Interviewer: What is the target, and where does the antibody sit on it?

Designer: It is an antitoxin Xre/MbcA/ParS-like toxin-binding domain-containing protein from Comamonadaceae, possibly just one domain of it. The site spans helices, adjoining loops and the C-terminal tail. Every structure and outcome here is computed, with nothing measured in the lab.

Interviewer: The target sequence is: MARPNDAHPPQVLTDLVQQIVMESGNPEGFNAEAWLQEWLAAPLPALGNRRPWDVLQEPEGLALVQATLLQIQKGSFA

The starting antibody Fv is: VH: QVQLQESGPGLVKPSQTLSLTCSFSGFSLSTKGNWVGWIRQPSGKGLEWLAHIVWDDDEYYNPSLKSRLTISKDTSKNQVSLKITSVTAADTAVYFCARMHLLIDTAHSWGQGTLVTVSS VL: DIQMTQSTSSLSASVGDRVTITCRASQSVSSSLNWYQQKPGKAVKLLIYWKSKLKSGVPSRFSGSGSGTDYTLTISSLQQEDFATYFCQQFYDNQQTFGQGTKLEIK

Co-folded model of the target and the binder:
Amino acid sequence: MARPNDAHPPQVLTDLVQQIVMESGNPEGFNAEAWLQEWLAAPLPALGNRRPWDVLQEPEGLALVQATLLQIQKGSFA
Amino acid sequence: QVQLQESGPGLVKPSQTLSLTCSFSGFSLSTKGNWVGWIRQPSGKGLEWLAHIVWDDDEYYNPSLKSRLTISKDTSKNQVSLKITSVTAADTAVYFCARMHLLIDTAHSWGQGTLVTVSS
Amino acid sequence: DIQMTQSTSSLSASVGDRVTITCRASQSVSSSLNWYQQKPGKAVKLLIYWKSKLKSGVPSRFSGSGSGTDYTLTISSLQQEDFATYFCQQFYDNQQTFGQGTKLEIK
């Protein structure tokens, strides 16, 4: 039985979020995959109001989503 | 433990340059995701963001004050500094430095603040 | 630049009340919004980050909600220690902008 949103985020994105969290402090209780499931499902202005999940389905989509994730960590949402 | 402490001159005369230093421990600004910035609060008033610097050295400034502000870091000393030129009485405030991180709530820490008075 | 407006500067309430504090952005901030608590003589405390996520150690009577331009902080049953000033803060546009603050006072 499949649950809603039970597709796994690409490992390279999970590893990136985990790296940022691990290197920046005490990640007690932080779940990188759960965070990504939520983030990937929400439309982003930086992606033309598309969900990152939808962008991931396109050619070169992984590279764009990964770059967007890093820019967002600087507050660059648009 | 993450700690941030502001230091400043206490009293500054109008037209001079205000220099502030944030000394911190328990994290490195060079690590992805970390911001250190400056917020001020005049007595009885709200919080005003001034500037922040991020892990890859990008600097961001409050546009209404940008011409008077310079933020810089010294990674070897775990310090971030702010200069405000041409001060007036309107710059009298408590000045806070703060760490922010968009993914980790425990990476949010504010210093206790330092009062700076601009008096002729 | 994004302006954050807390239209109510002071709000009176009694212990046990449900309190809602509002914050409006001049354009959509896509949930990039924090809530802070400040008491006189005390450090500023983060309560809520990313619109609705509760900071570790903050009591569950605090909650955040909203979308686009309109955001709220709710205290479900006000306690004596909750009388303070509350600020929203956006971090959407490479900047940080605070609302003017809402002071919650004893009725």
């Amino acid at each position: 039985m499949a649950r809603p949103n039970d597709a796994h985020p690409p490992q390279v994105l999970t590893d990136l979020v985990q790296q940022i969290v691990m290197e920046s402090g005490n990640p007690e209780g932080f779940n990188a995959e759960a965070w990504l499931q939520e983030w990937l499902a929400a439309p982003l202005p930086a992606l033309g109001n598309r969900r990152p999940w939808d962008v991931l389905q396109e050619p070169e989509g992984l590279a764009l989503v990964q770059a967007t994730l890093l820019q967002i960590q600087k507050g660059s949402f648009a | 433990q993450v700690q941030l402490q502001e230091s400043g001159p206490g009293l500054v005369k109008p037209s001079q340059t205000l220099s502030l230093t944030c000394s911190f421990s328990g994290f490195s600004l060079s690590t992805k995701g970390n911001w250190v910035g400056w917020i001020r609060q005049p007595s009885g008033k709200g919080l005003e963001w001034l500037a922040h610097i991020v892990w890859d050295d990008d600097e961001y400034y409050n546009p209404s004050l940008k011409s008077r502000l310079t933020i810089s870091k010294d990674t070897s000393k775990n310090q971030v500094s702010l200069k405000i030129t041409s001060v007036t009485a309107a710059d009298t405030a408590v000045y806070f430095c703060a760490r922010m991180h968009l993914l980790i709530d425990t990476a949010h820490s504010w210093g206790q603040g330092t009062l700076v008075t601009v008096s002729s | 630049d994004i302006q954050m407006t807390q239209s109510t500067s002071s709000l009176s309430a009694s212990v046990g009340d449900r309190v809602t504090i509002t914050c409006r952005a001049s354009q959509s901030v896509s949930s990039s919004l924090n809530w802070y608590q400040q008491k006189p003589g005390k450090a500023v405390k983060l309560l809520i980050y990313w619109k609705s996520k509760l900071k570790s150690g903050v009591p569950s009577r605090f909650s955040g909600s909203g979308s686009g331009t309109d955001y709220t902080l709710t205290i479900s049953s006000l306690q004596q220690e909750d009388f303070a000033t509350y600020f929203c803060q956006q971090f959407y546009d490479n900047q940080q902008t605070f609302g003017q603050g809402t002071k919650l006072e004893i009725k």

With each chain numbered sequentially, what does the starting interface look like?

Designer: Heavy Asp56 and Asp58 form salt bridges with target Lys74. Heavy Leu103 and Ile104 lie against the helix around target Val21, and light-chain aromatics gather around target Phe77.

Interviewer: The first step pairs light K53R with light D93T. Is it predicted to bind less or more avidly than the start?

Designer: Less avidly. Light Lys53 has no stable contact here, and light Asp93 only grazes target Gly75. The variant cannot be placed reliably, and those sparse contacts don't explain the loss. The start remains the parent sequence, the best design so far.

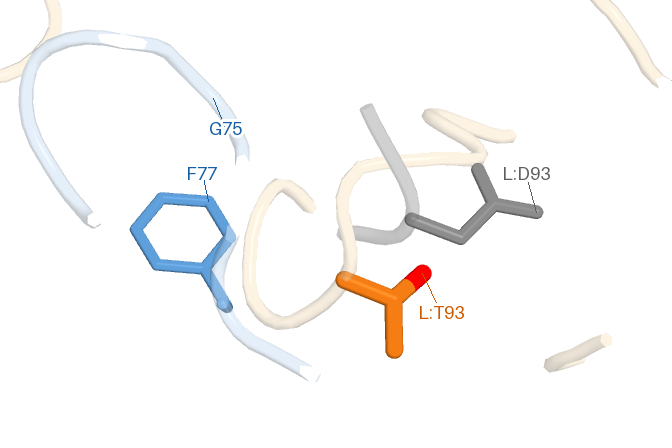
Light D93T is shown near target Gly75 and Phe77, with the old side chain gray, the new one orange and the target's residues blue. Only one of the repeated predictions is pictured each time, with dashes for its possible hydrogen bonds; the text follows the consensus of the predictions, so the two can differ.

Interviewer: Predicted gain, loss or no change from heavy D56N with heavy A107V?

Designer: A large loss, with no dependable pose. Asparagine lacks the charge that pairs heavy Asp56 with target Lys74, while valine adds bulk where heavy Ala107 brushes target Ser24. Either could contribute.

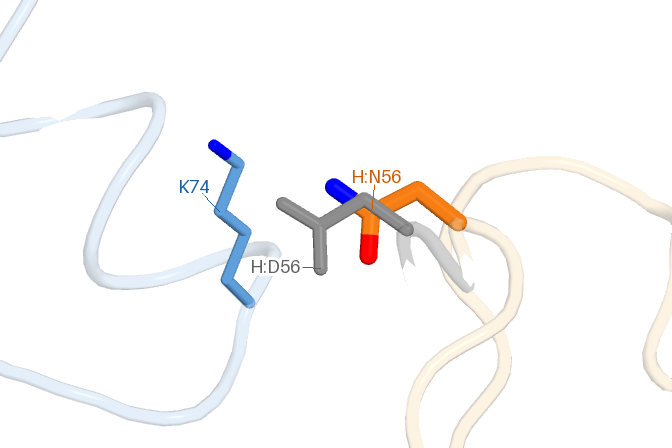
Heavy D56N is shown with target Lys74.

Interviewer: Does heavy L103R with light D93G bind less well in the predictions?

Designer: Yes, less well, and its placement is uncertain. Heavy Leu103 rests against target Ile20, Val21, Trp35 and Gln73, a mostly hydrophobic patch that probably suits a charged arginine poorly. The glycine may also loosen light CDR3.

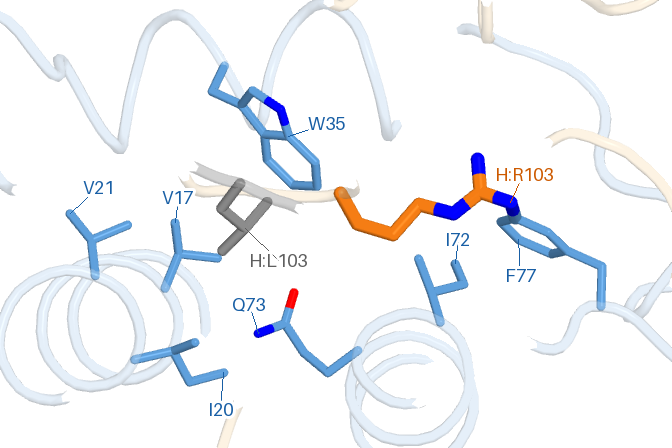
Heavy L103R is shown among target residues including Ile20, Val21, Trp35 and Gln73.

Interviewer: Is heavy Y60F expected to bind less or more avidly?

Designer: About equally, so the parent sequence stays. Both rings only skim target Lys74, suggesting that the tyrosine hydroxyl adds little.

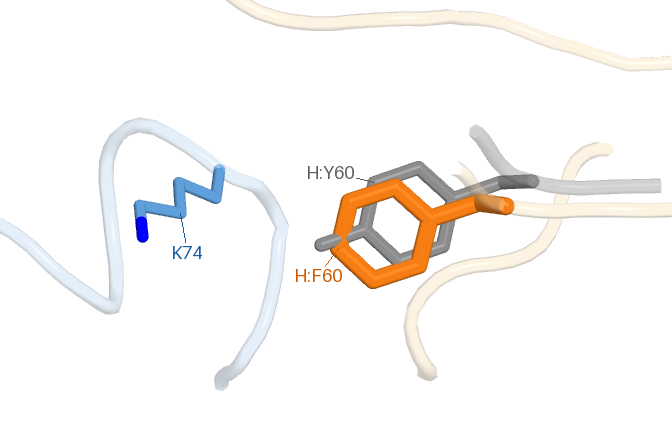
Heavy Y60F is shown beside target Lys74.

Interviewer: Gain, loss or no change from heavy V54E, heavy I104Q and light W50V?

Designer: A predicted loss, without a trustworthy pose. In the parent sequence, heavy Val54 meets target Lys74, heavy Ile104 meets target Val21 and Ser24, and light Trp50 meets target Phe77. Making the first two polar and shrinking the third plausibly weakens that packing.

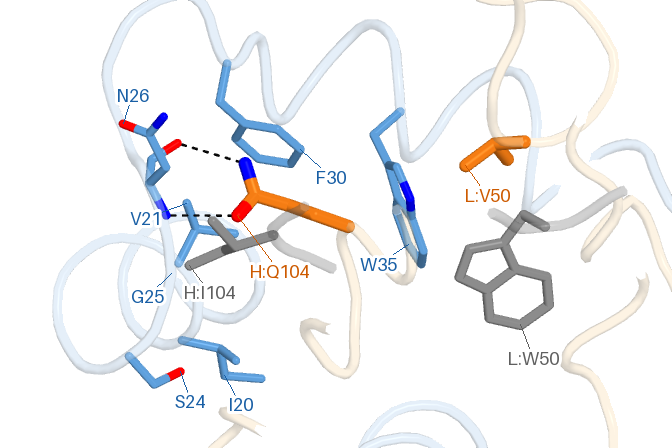
Heavy I104Q and light W50V are shown with target residues including Val21, Ser24 and Trp35.

Interviewer: Is a variant with heavy T31K, W55S and H101F predicted to bind less well?

Designer: Yes, less well. Heavy Thr31 touches target Glu23, heavy Trp55 covers target Gln73 and Lys74, and heavy His101 hydrogen-bonds to target Ser24. Serine gives up a broad ring, and phenylalanine cannot make that hydrogen bond. The new contacts are uncertain, and no single swap can be blamed.

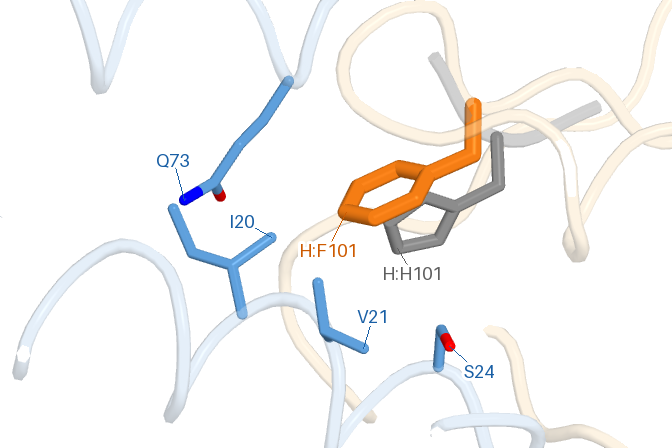
Heavy H101F is shown with target Ile20, Val21, Ser24 and Gln73.

Interviewer: Would heavy T31K with heavy W35I bind less or more avidly?

Designer: More avidly, by prediction, and both swaps enter the parent sequence. Heavy Lys31 still lies against target Glu23, where its positive charge may help, though no salt bridge appears. Heavy Ile35 keeps contact with target Lys74 but loses the tryptophan's contact with target Gly75 and its hydrogen bond to the target Gln73 backbone. Nearby, heavy Lys32 gains a backbone hydrogen bond to target Glu23. The credit belongs to the pair.

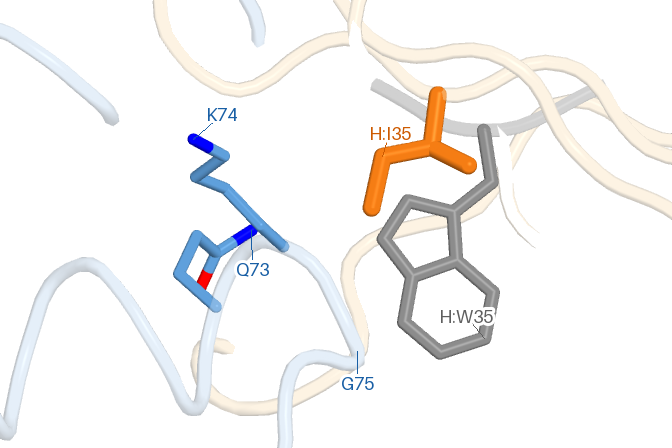
Heavy W35I is shown with target Gln73, Lys74 and Gly75.

Interviewer: Gain, loss or no change from heavy D58R?

Designer: A large predicted loss. Heavy Asp58 lies against target Lys74 and forms a salt bridge with it. No reliable pose emerges, but replacing that attraction with repulsion is the likely cause.

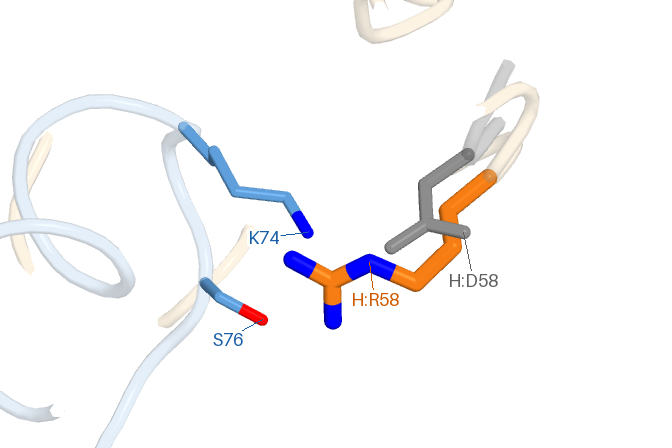
Heavy D58R is laid onto the earlier design's pose beside target Lys74 and Ser76.

Interviewer: Is heavy N34Q with heavy D56K expected to bind less well?

Designer: Yes, far less well, with its placement unresolved. Glutamine lengthens a side chain that rests on target Ser24, and lysine reverses the charge of another partner of target Lys74. Repulsion fits again, although this step doesn't isolate it.

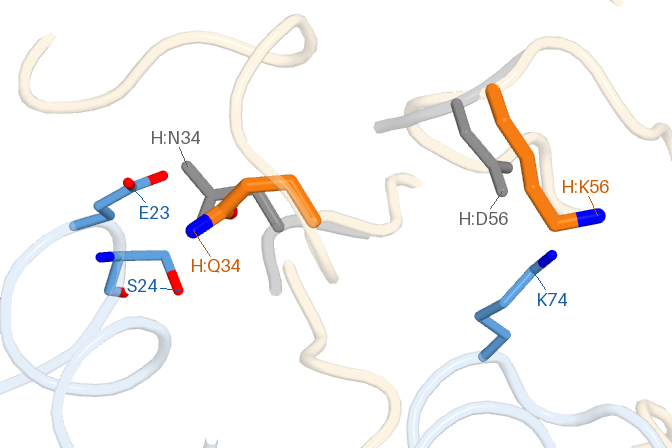
Heavy D56K and N34Q are laid onto the earlier design's pose near target Glu23, Ser24 and Lys74.

Interviewer: And heavy K32P with heavy W55Y, less or more avidly?

Designer: Far less avidly in the prediction, which settles on no clear pose. Heavy Lys32 touches target Gln19 and Ile20, and its backbone hydrogen-bonds to target Glu23 and Ser24. Proline lacks an amide hydrogen and may distort that loop. Tyrosine may also cover target Gln73 and Lys74 less fully than tryptophan.

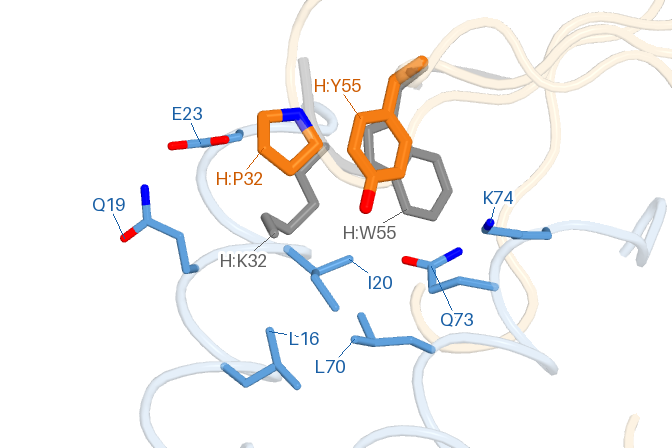
Heavy K32P and W55Y are shown with target residues including Ile20, Glu23, Gln73 and Lys74.

Interviewer: Gain, loss or no change from heavy D58E?

Designer: Essentially no predicted change, so aspartate stays. Glutamate keeps the salt bridge to target Lys74, although light Trp50 loses contact with target Trp39. Set beside the arginine swap, this suggests that charge matters more than length here.

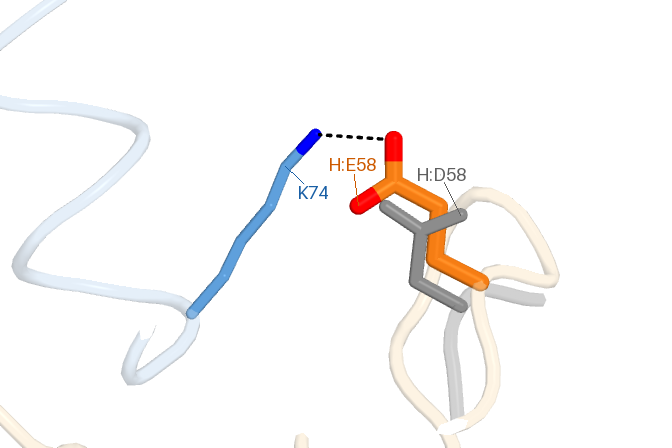
Heavy D58E is shown with target Lys74.

Interviewer: Does heavy T106A bind less well, as modelled?

Designer: Yes, far less well. Heavy Thr106 hydrogen-bonds to the backbone of target Asn26, and alanine has no hydroxyl to do so. That may remove an anchor for heavy CDR3, though the variant's pose is too uncertain to confirm it.

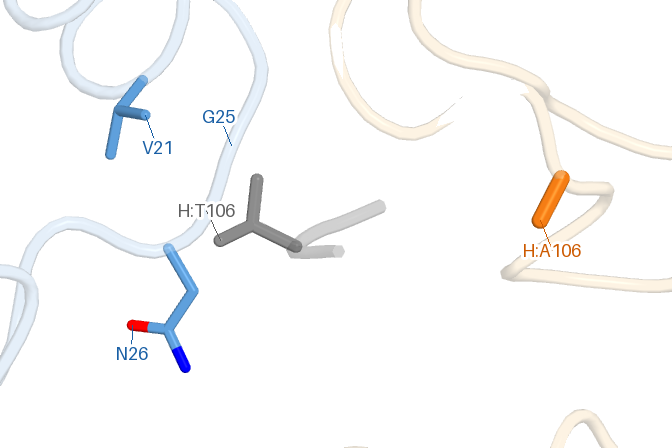
Heavy T106A is laid onto the earlier design's pose near target Val21, Gly25 and Asn26.

Interviewer: Are heavy Y60F, heavy L102G and light S32Y together predicted to bind less or more avidly?

Designer: More avidly, and all three are carried forward. Light Ser32 has no lasting contact in the parent sequence, whereas tyrosine reaches target Leu44, Ile72 and Phe77, a hydrophobic surface suited to a ring. Heavy Phe60 touches target Lys74 as well as Ser76, and heavy position 102 stays marginal as glycine. Heavy Ala107 gains a backbone hydrogen bond with target Ser24 as heavy His101 lets go of it. The new tyrosine is an appealing explanation, but it is never tried alone.

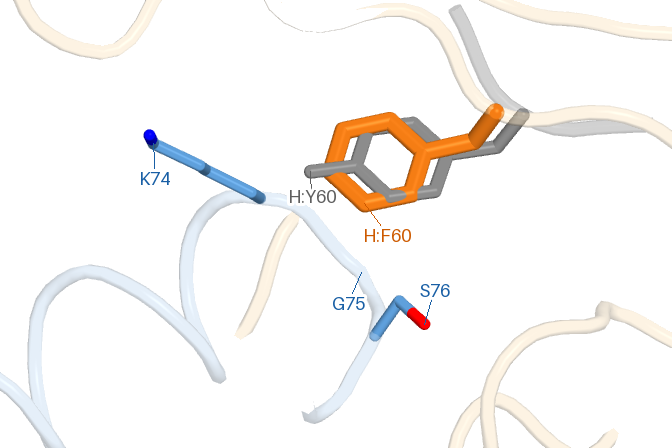
Heavy Y60F is shown with target Lys74, Gly75 and Ser76.

Interviewer: Gain, loss or no change from light Q96L?

Designer: A predicted loss. The glutamine grazes target Gly75, and the leucine grazes target Phe77. The pose shifts, bringing heavy Trp49 and Phe60 against target Phe77, while heavy Lys31 and Lys32 lose contacts with target Ile20, Glu23 and Ser24. That trade appears unfavorable.

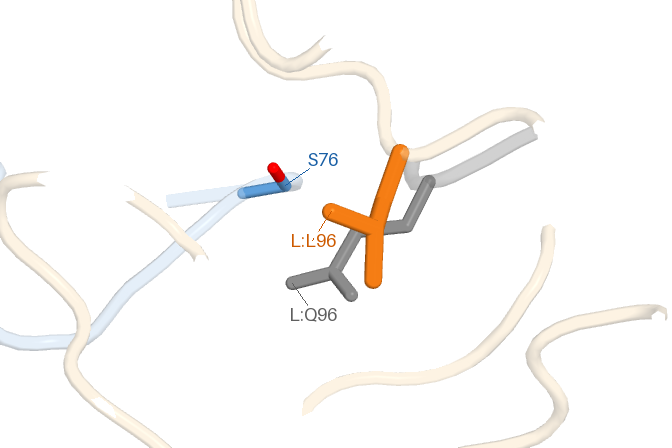
Light Q96L is shown near target Ser76, with the old binder laid onto the new pose.

Interviewer: Does heavy G26Y bind less well than the parent sequence?

Designer: No, it is predicted to bind better, and the swap is kept. Neither residue makes a steady contact with the target, and heavy Ile35 loses its contact with target Lys74. The contacts don't explain this gain.

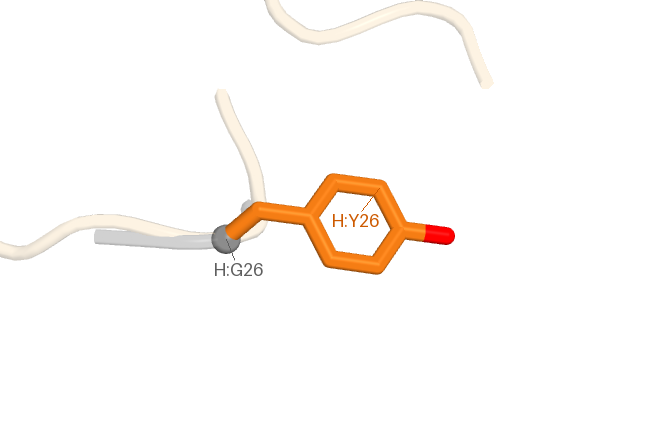
Heavy G26Y is shown with no target residue close enough to draw.

Interviewer: Would heavy W55R, heavy H101F and light K53R bind less or more avidly?

Designer: Far less avidly, by prediction. Heavy Arg55 loses the tryptophan's packing against target Gln73 and Lys74, and light Tyr32 loses target Phe77. Heavy position 101 is disengaged before and after. Light Arg53 preserves the lysine's contact with target Trp35 and salt bridge to target Glu38. Losing the tryptophan is the main suspect, though it isn't isolated.

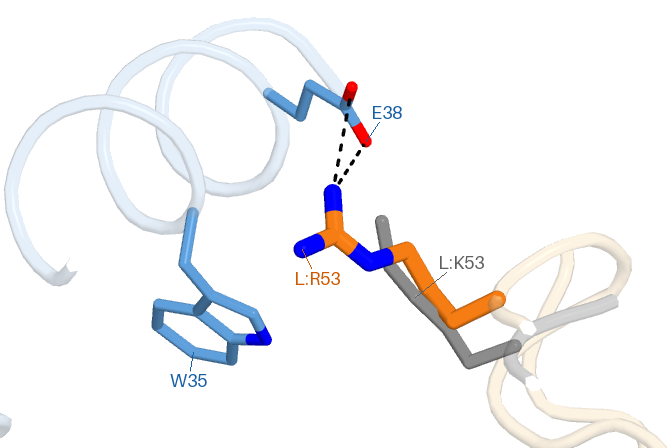
Light K53R is shown with target Trp35 and Glu38.

Interviewer: Which design comes out best overall?

Designer: The one with heavy G26Y, T31K, W35I, Y60F and L102G, plus light S32Y. It is predicted to bind far better than the start, with moderate confidence in its interface.

Its sequence is: VH: QVQLQESGPGLVKPSQTLSLTCSFSYFSLSKKGNIVGWIRQPSGKGLEWLAHIVWDDDEFYNPSLKSRLTISKDTSKNQVSLKITSVTAADTAVYFCARMHGLIDTAHSWGQGTLVTVSS VL: DIQMTQSTSSLSASVGDRVTITCRASQSVSSYLNWYQQKPGKAVKLLIYWKSKLKSGVPSRFSGSGSGTDYTLTISSLQQEDFATYFCQQFYDNQQTFGQGTKLEIK

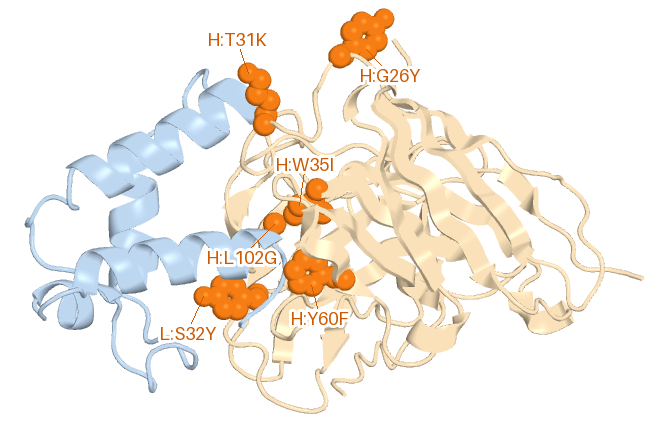
The whole final complex is shown with the target pale blue, the binder pale orange and side chains that differ from the start as orange spheres.

Interviewer: So what does this target want from a binder?

Designer: The predictions favor acidic side chains at heavy 56 and 58 around target Lys74, with tryptophan alongside at heavy 55. They favor hydrophobic residues at heavy 103 and 104 against the helices, and aromatics at light 32, 50 and 92 across the surface from target Trp35 to Phe77. Around target Ser24, they favor threonine at heavy 106 and a backbone free to hydrogen-bond at heavy 32. Tyrosine at heavy 26 helps for reasons that remain unclear.

Single swaps argue against arginine at heavy 58, alanine at heavy 106 and leucine at light 96. Combined swaps suggest, less firmly, avoiding proline at heavy 32, loss of the heavy 55 tryptophan or heavy 56 acid, and polar or charged side chains at heavy 103 and 104.